Side-chain replacements in a nanobody against FliW

The target is the flagellar assembly factor FliW from Bacillales: MEEGNTVSATTSVYHFEQGIPGFEHLHHFVFSDLEQELPIKLMQSVDDQEISLLIVNPFFFYPEYEWELSDSAKQELQIQTEQDIEIWSILTMATEPSEATINLLAPLVLNPNQMTGKQLILHDSTYSSRAPLNRT

The starting nanobody, numbered sequentially rather than by an antibody scheme, is: QVQLVESGGGLVQPGGSLRLSCVDSRSIFSSILDNWYRQAPGKERELVAALLPGVTLKYADSVKGRFTISRDNAKNTVYLQMRDLKPEDTAVYYCNLIFEEDIENGPWGQGTQVTVSS

Predicted complex (target, then binder):
């Protein structure tokens, strides 16, 4: 039934060579949908079961969101085409749910074809690490 | 020991209004994703509306402009305000609330019947 640690053969583990800021020792993450047609996922560490992050498609909330992926980042993530790129932002819930934020300063870049990922910091941008989820 | 309770359904004429409510008495935490689904006889369950804190993520095309999802955080209650009801809105309506501390989908409640008679 649902007992034990049954791992599906279709589970895709992404490798984060440098971990992510604040969790540099966590190198393996899995991503799952909360509801298939919605712009939100759960990012879970395989290395530490206590570490889970909610992530959202930033373009759904901020359609104007735009920045350039450097050649070095493309090389590190083995990105050759735009089909190798997925962008997500970490969602932070607040005590007051209406005060939730997303981190536009430090996006997650995934290559779903190579199962690689990295959290970038957009040093030259004015994007906020605590952009409001609710823009009204 | 009822954990998830939908209410507010009933019989209404076309053009009428109803407000559905969804309460989860088990959790002291606020939900992170609130969904309403409906299932008409002989059809598959469909997503009607989805809400993140303060942000509506989706309405089904058939209900846009007529239905509004909302949440009262103080009461841990999720609402579906339905206006301009049509016979094709006849279905059992279910809510599904997802919590940060328990991401797995919980069991479905019994739902609340909405019947729009022509």
């Amino acid at each position: 039934m649902e007992e034990g640690n049954t791992v599906s053969a279709t589970t895709s583990v992404y490798h984060f060579e440098q971990g992510i800021p604040g969790f540099e020792h966590l190198h393996h993450f899995v991503f799952s949908d909360l509801e298939q047609e919605l712009p939100i996922k759960l990012m879970q560490s395989v290395d530490d079961q206590e570490i889970s992050l909610l992530i959202v498609n930033p373009f759904f909330f901020y359609p104007e969101y735009e920045w350039e992926l450097s050649d070095s980042a493309k090389q590190e993530l083995q990105i050759q085409t735009e089909q190798d790129i997925e962008i997500w932002s970490i969602l932070t819930m607040a005590t007051e749910p209406s005060e939730a934020t997303i981190n536009l300063l430090a996006p997650l870049v995934l290559n779903p074809n190579q199962m690689t990922g990295k959290q970038l910091i957009l040093h030259d941008s004015t994007y906020s690490s605590r952009a409001p989820l609710n823009r009204t | 020991q009822v954990q998830l309770v939908e209410s507010g359904g009933g019989l209404v004429q076309p053009g009428g209004s109803l407000r559905l409510s969804c309460v989860d008495s088990r959790s002291i935490f606020s939900s992170i994703l609130d969904n309403w689904y409906r299932q008409a006889p002989g059809k598959e369950r469909e997503l009607v509306a989805a809400l993140l804190p303060g942000v509506t993520l989706k309405y089904a095309d058939s209900v846009k402009g007529r239905f509004t999802i909302s949440r009262d955080n103080a009461k841990n209650t999720v609402y579906l305000q339905m206006r301009d009801l049509k016979p094709e809105d006849t279905a059992v309506y279910y809510c599904n609330l997802i919590f940060e501390e328990d991401i797995e989908n919980g069991p479905w409640g019994q739902g609340t019947q909405v019947t729009v008679s022509s």

All structures here are modeled, and every gain or loss in binding is a prediction drawn from them, not a measurement.

The first variant makes I32->W in CDR1, with L57->W and K58->I in CDR2, and the result is a large predicted loss. In the parent, I32 rests against the target's L54 and M93, L57 lies among its L38, P39, F60 and F61, and K58 forms a salt bridge to its E37. The variant has no reliable pose. Tryptophan may be too bulky for these sites, and isoleucine cannot keep the salt bridge.

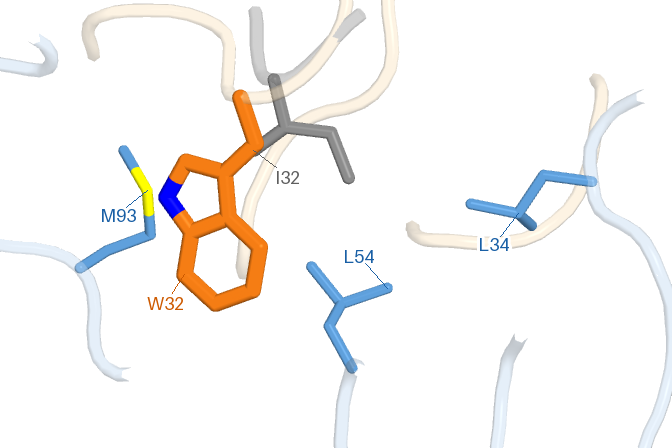
I32->W near target L34, L54 and M93, with the old side chain gray, the new one orange and target residues blue. These views use one predicted model apiece and draw its polar contacts as dashes; the text counts only contacts that most of the models share.

Combining V55->S, L57->P and, in CDR3, I103->V also brings a large predicted loss. The parent's V55 contacts target F61, L133 and N134, while its I103 touches target L42. Each replacement shrinks a hydrophobic side chain, which could explain why the model finds no convincing placement.

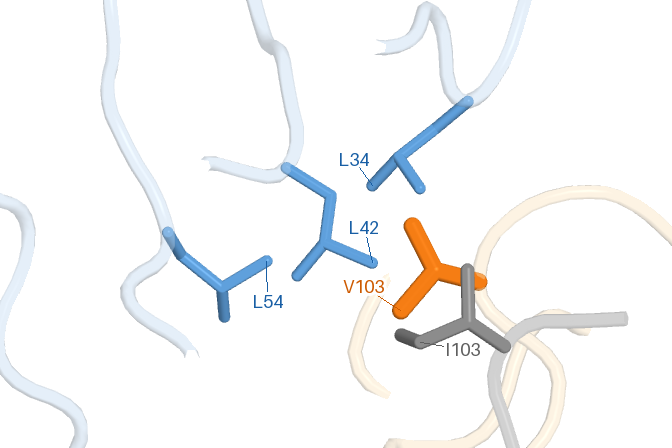
I103->V, overlaid on the parent's pose, near target L34, L42 and L54.

With S30->A, V55->N and L57->I, the predicted loss is again large. Binder S30 only grazes target P97, so the CDR2 replacements look more suspect: asparagine puts a polar amide beside target F61 and L133, and isoleucine branches closer to the backbone than leucine. Without a dependable pose, this remains a guess.

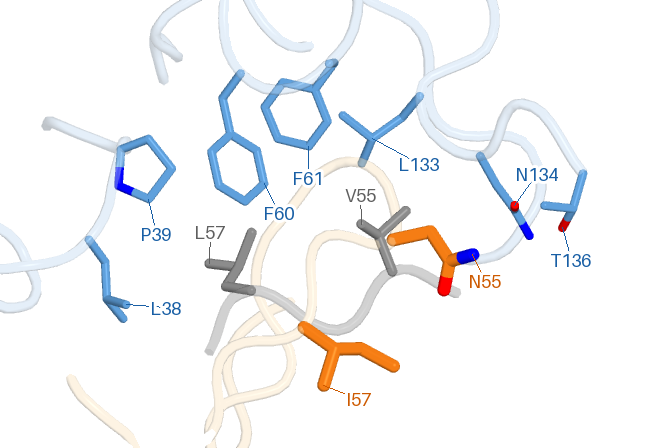
V55->N and L57->I, overlaid on the parent's pose, near target L38, F60, F61 and L133.

L33->D, G54->S and L57->M together give a large predicted loss. The parent's L33 sits against target L34 and L38, where a carboxylate would probably pay heavily for shedding its water. Binder G54 hydrogen bonds to target N134 through its backbone, but the variant's pose is too uncertain to say whether serine does too.

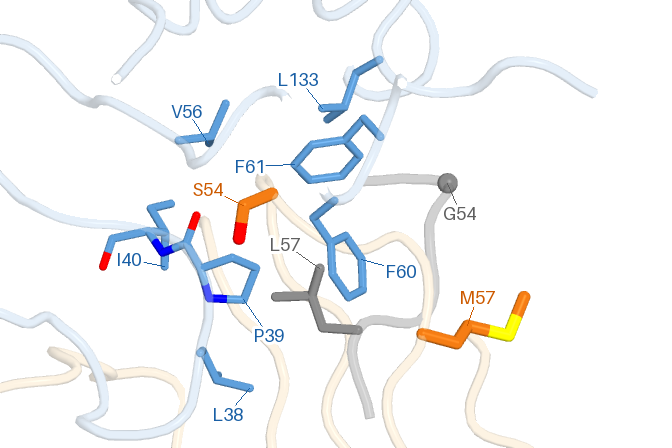
L57->M and G54->S, overlaid on the parent's pose, near target L38, P39, F60 and F61.

Next come G54->E, E100->L and I103->L, for a clear predicted gain. The binder's E54 still hydrogen bonds to target N134 and adds contact with target S98. Its L103 keeps target L42 and now reaches target L54. At binder position 100, a glutamate lying against target M93 gives way to a leucine that only brushes target L54 and M93. Better packing on this hydrophobic patch is a plausible cause, though no replacement is tested alone. All three carry forward into the new parent.

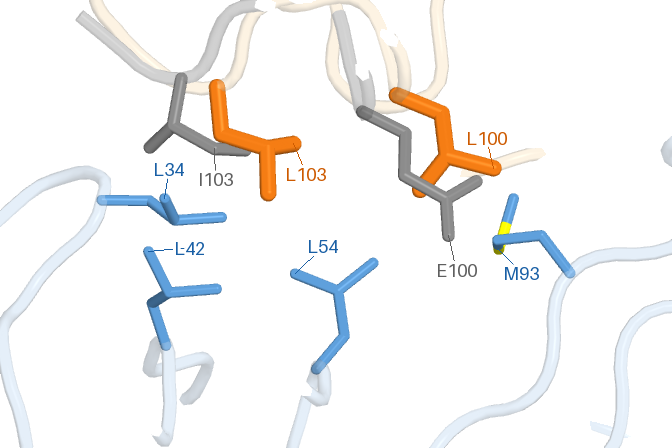
I103->L and E100->L near target L34, L42, L54 and M93.

A variant with L33->F, N35->W and E54->H shows a large predicted loss. Binder F33 trades target L38 for target I40 and L54, while W35 presses on that L38, which the asparagine hardly reached. The new H54 lacks the hydrogen bond to target N134, and binder L57 shifts from target P39 to I40. The added rings may disturb the fit more than their contacts repay.

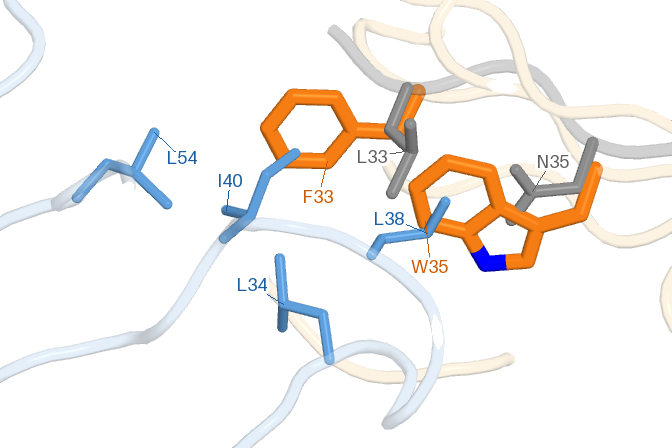
L33->F and N35->W near target L34, L38, I40 and L54.

P53->F, D102->N and E104->F leave predicted binding essentially unchanged. In CDR2, the phenylalanine keeps the proline's contacts with target M93 and P97 and extends to target A100 and L133. Binder positions 102 and 104 make no lasting contact before or after. There is evidently room for a ring at 53, but the extra packing brings no net benefit here, and the parent stays.

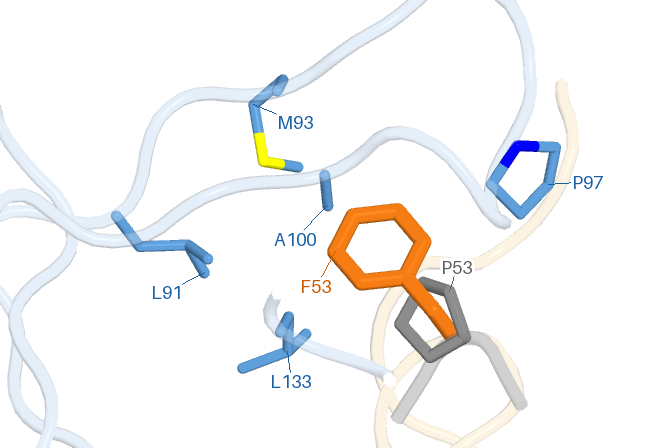
P53->F near target L91, M93, P97, A100 and L133.

A large predicted loss follows I32->L, L33->E and L100->R, and no trustworthy pose emerges. Binder position 33 again receives an acid where leucine met target L34 and L38, and the arginine brings a charge toward target L54 and M93. Both seem poor matches for a nonpolar surface, although the altered shape at binder position 32 could also matter.

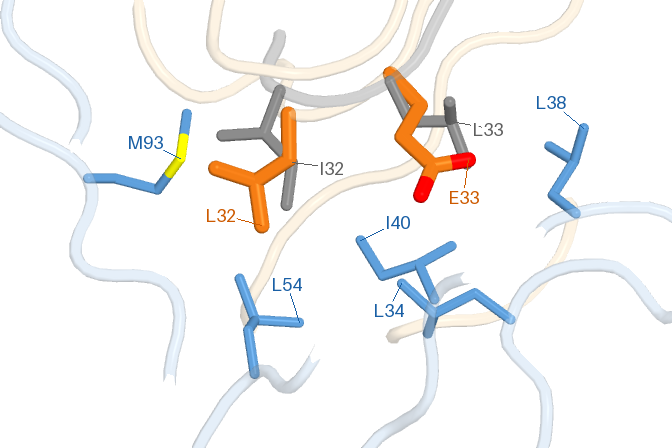
I32->L and L33->E, overlaid on the parent's pose, near target L34, L38, L54 and M93.

For L57->P, K58->Y and L103->I, the prediction is a large loss. Proline cannot span the target's L38, P39, F60 and F61 as leucine does, tyrosine gives up the salt bridge to target E37, and binder position 103 returns to a residue that earlier fell short of target L54. The model cannot place this variant with confidence, so any of these could contribute.

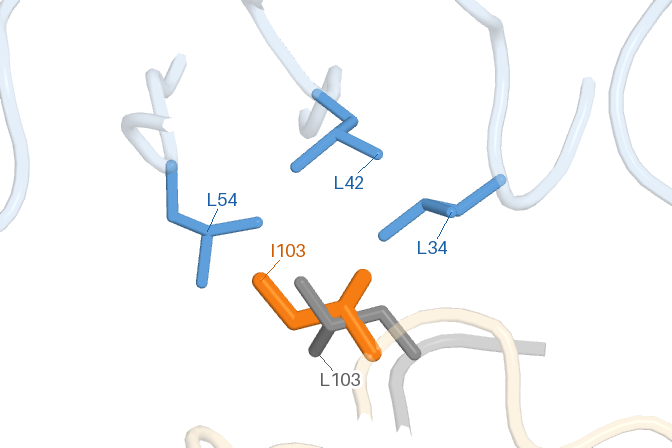
L103->I near target L34, L42 and L54.

Making T56->I, L100->Y and L103->M produces no real predicted change. Binder M103 covers target L42 and L54 just as leucine does, Y100 only skims target S52, L54 and M93, and I56 loses a faint touch on target F60. A flexible hydrophobic chain appears adequate at 103, and the lightly engaged position 100 accepts a ring. The parent is kept.

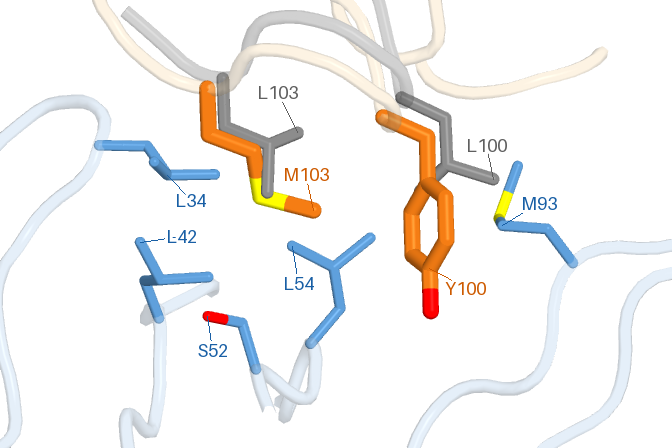
L103->M and L100->Y near target L42, S52, L54 and M93.

F29->S, S30->R and E54->G lead to a clear predicted loss. Binder G54 retains a backbone hydrogen bond to target N134 but leaves target S98, and L103 slips off target L54. In CDR1, position 29 stays out of contact and R30 just reaches target T95 and P97. The lost packing may be responsible, or removing F29 may unsettle its own loop.

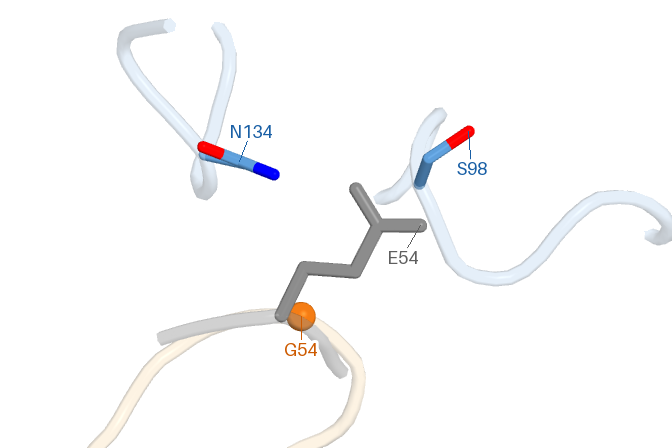
E54->G near target S98 and N134.

Pairing F29->L with L57->P and K58->Y ends in a large predicted loss, with no settled pose. The parent's F29 has no steady partner on the target, and L103 is intact this time. That points toward the 57 and 58 pair, which removes both the leucine's packing around target F60 and F61 and the lysine's salt bridge.

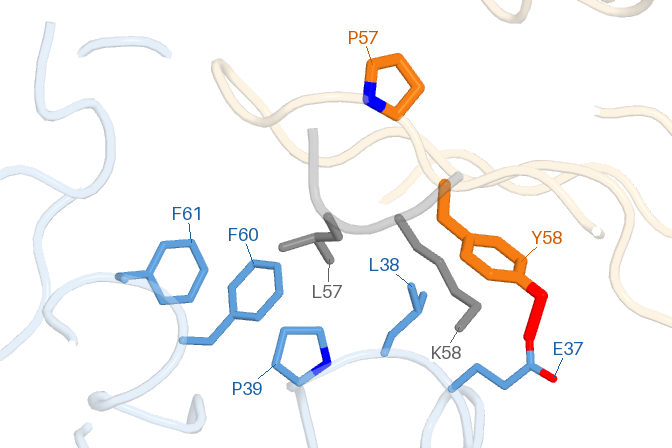
K58->Y and L57->P near target E37, L38, P39, F60 and F61.

The replacements L52->V, V55->L and L100->I amount to a large predicted loss, again without a credible pose. The parent's L52 and V55 both lean on target F61 and L133. Shortening one and lengthening the other preserves their chemistry, so shape may be what this part of the interface is sensitive to.

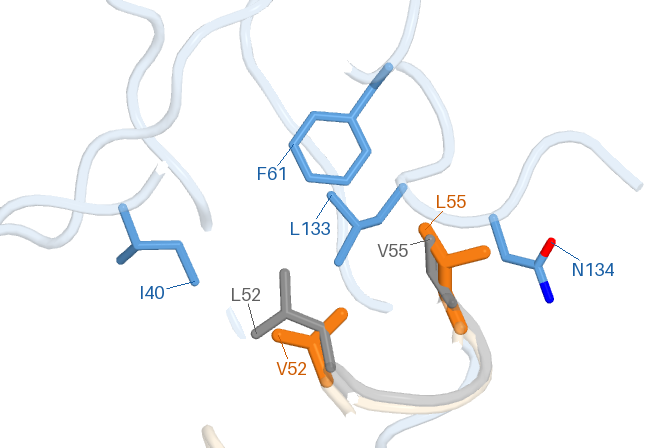
V55->L and L52->V near target I40, F61, L133 and N134.

With L33->Q, L52->R and L100->N comes another large predicted loss. The parent's leucines face the target's L34 and L38, its F61 and L133, and, loosely, its L54 and M93, respectively. Those side chains offer amides and arginine no hydrogen bonds, which probably explains the lack of a well-defined pose.

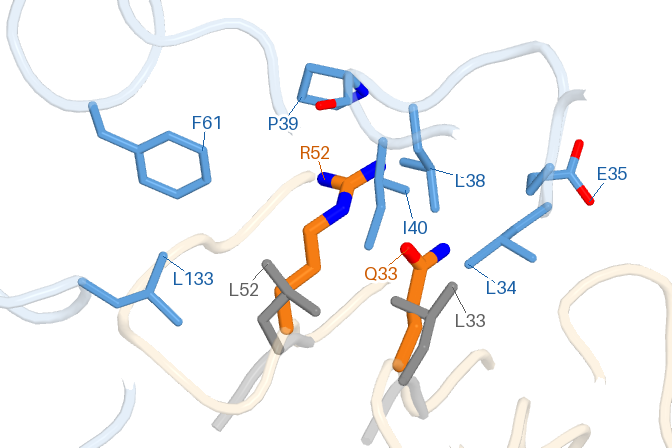
L52->R and L33->Q, overlaid on the parent's pose, near target L34, L38, F61 and L133.

Putting P53->F together with L57->P and K58->Y yields a large predicted gain. Binder F53 now nestles among target I40, L91, M93, P97 and L133. Meanwhile the binder's P57 only grazes target F60, and its Y58 lies on target L38 with no salt bridge. Neighbors adjust too: binder S30 and I32 meet target P97 and L33 adds target I40, while I32 leaves target M93, L52 leaves target L133 and E54 leaves target S98.

This variant becomes the parent, and the comparison with earlier ones is instructive. P53->F came in a neutral variant, and the 57 and 58 pair came in heavily losing ones. The replacements therefore seem to depend on each other. Perhaps releasing the old contacts at 57 and 58 lets CDR2 reseat so that the ring can reach target I40 and L91.

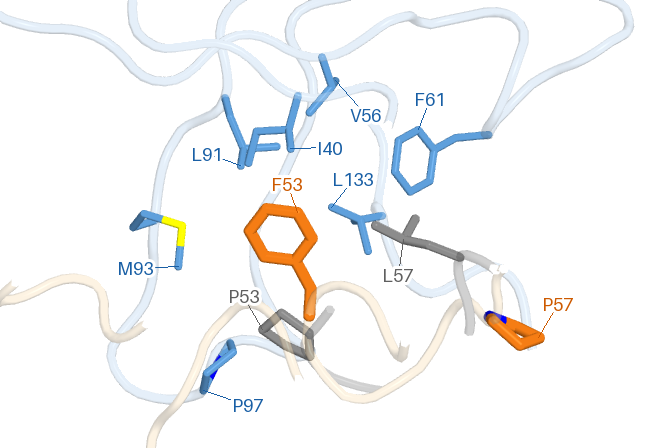
P53->F and L57->P near target I40, F61, L91, M93, P97 and L133.

From there, E54->G, T56->V and L100->E make little predicted difference, so the parent stands. The binder's E54 now touches target P97 but sits near the like-charged target E96, so glycine removes both a contact and a likely repulsion. Binder V56 meets target F60 and F61 as the similarly shaped threonine does, and E100 keeps the contact with target M93. Position 100 can evidently tolerate a charge in this setting.

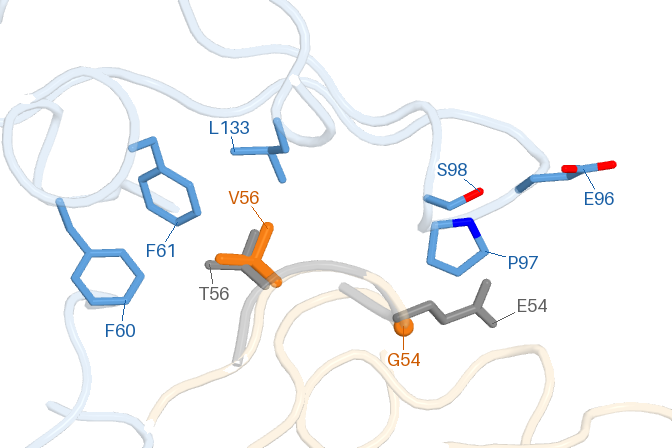
T56->V and E54->G near target F60, F61, E96 and P97.

L52->F, F53->V and E104->Q result in a large predicted loss. Binder V53 holds on to target M93 and P97 but cannot reach target I40, L91 or L133. The new F52 leaves target P39 for target I40, V56, F61 and L133, while Q104 drops only a marginal touch on target T6. CDR1 also loses contact with target P97 and L34. Moving the ring one position along seems no substitute for having it at 53.

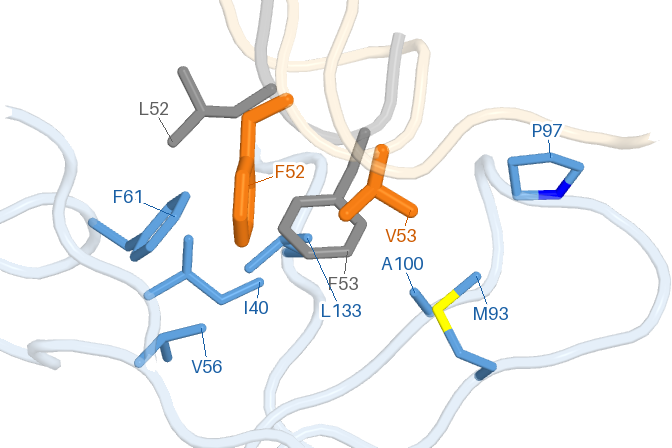
F53->V and L52->F near target I40, V56, F61, M93, P97 and L133.

Predicted binding holds about level with S30->D, L100->I and G106->K, and the parent is retained. Binder D30 touches target P97 as serine does, and K106 stays clear of the target. Binder I100 moves from target M93 to target L54 while I32 picks up that M93, so the same patch apparently remains covered.

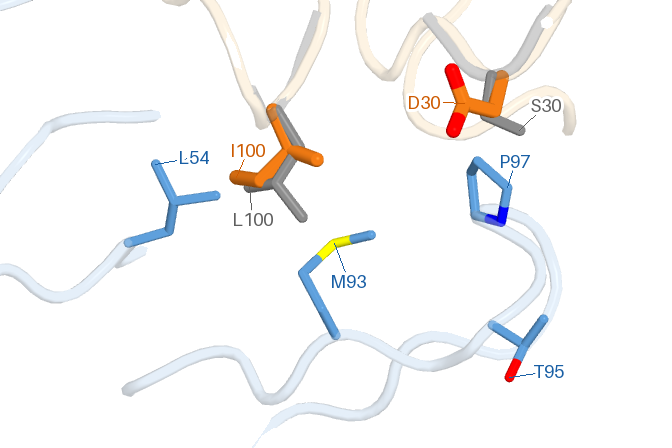
L100->I and S30->D near target L54, M93, T95 and P97.

The best design overall carries P53->F, G54->E, L57->P, K58->Y, E100->L and I103->L. It has a confidently modeled interface and a large predicted gain over the start, and its sequence is: QVQLVESGGGLVQPGGSLRLSCVDSRSIFSSILDNWYRQAPGKERELVAALLFEVTPYYADSVKGRFTISRDNAKNTVYLQMRDLKPEDTAVYYCNLIFLEDLENGPWGQGTQVTVSS

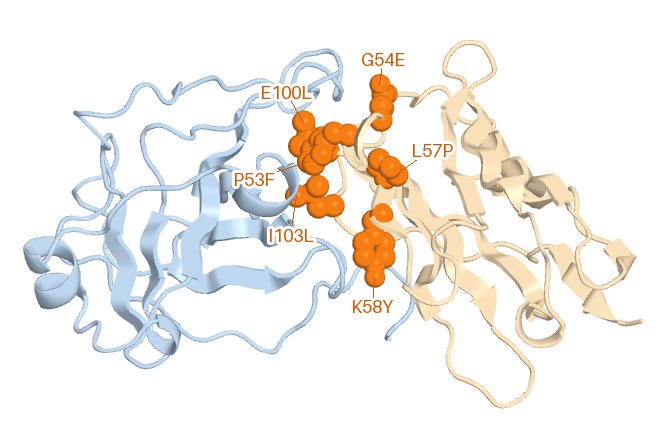
The final complex, with FliW pale blue, the nanobody pale orange and side chains that differ from the start as orange spheres.

Against FliW, the predictions favor a mostly hydrophobic binding face. At its center is binder F53, whose ring lies among target I40, L91, M93, P97 and L133, and which pays off in combination with P57 and Y58. Around it, they favor leucine at binder 33 for target L34, L38 and I40, leucine at 52, valine at 55, and threonine or valine at 56 against target F60 and F61. Binder 103 suits leucine near target L42, with methionine tolerated in an earlier parent. The framework contributes throughout, with binder Y37 hydrogen bonding to target E35, and L47, like CDR2's A50, resting on target L38.

Binder positions 30, 54, 100 and 106 look more forgiving in the final arrangement. The predictions disfavor polar or charged residues at 33, 52 and 55, extra rings at 32, 33 and 35, a small side chain in place of F53, and changes at 57 and 58 without that phenylalanine. Since every variant changes several residues, these preferences are inferred from combinations.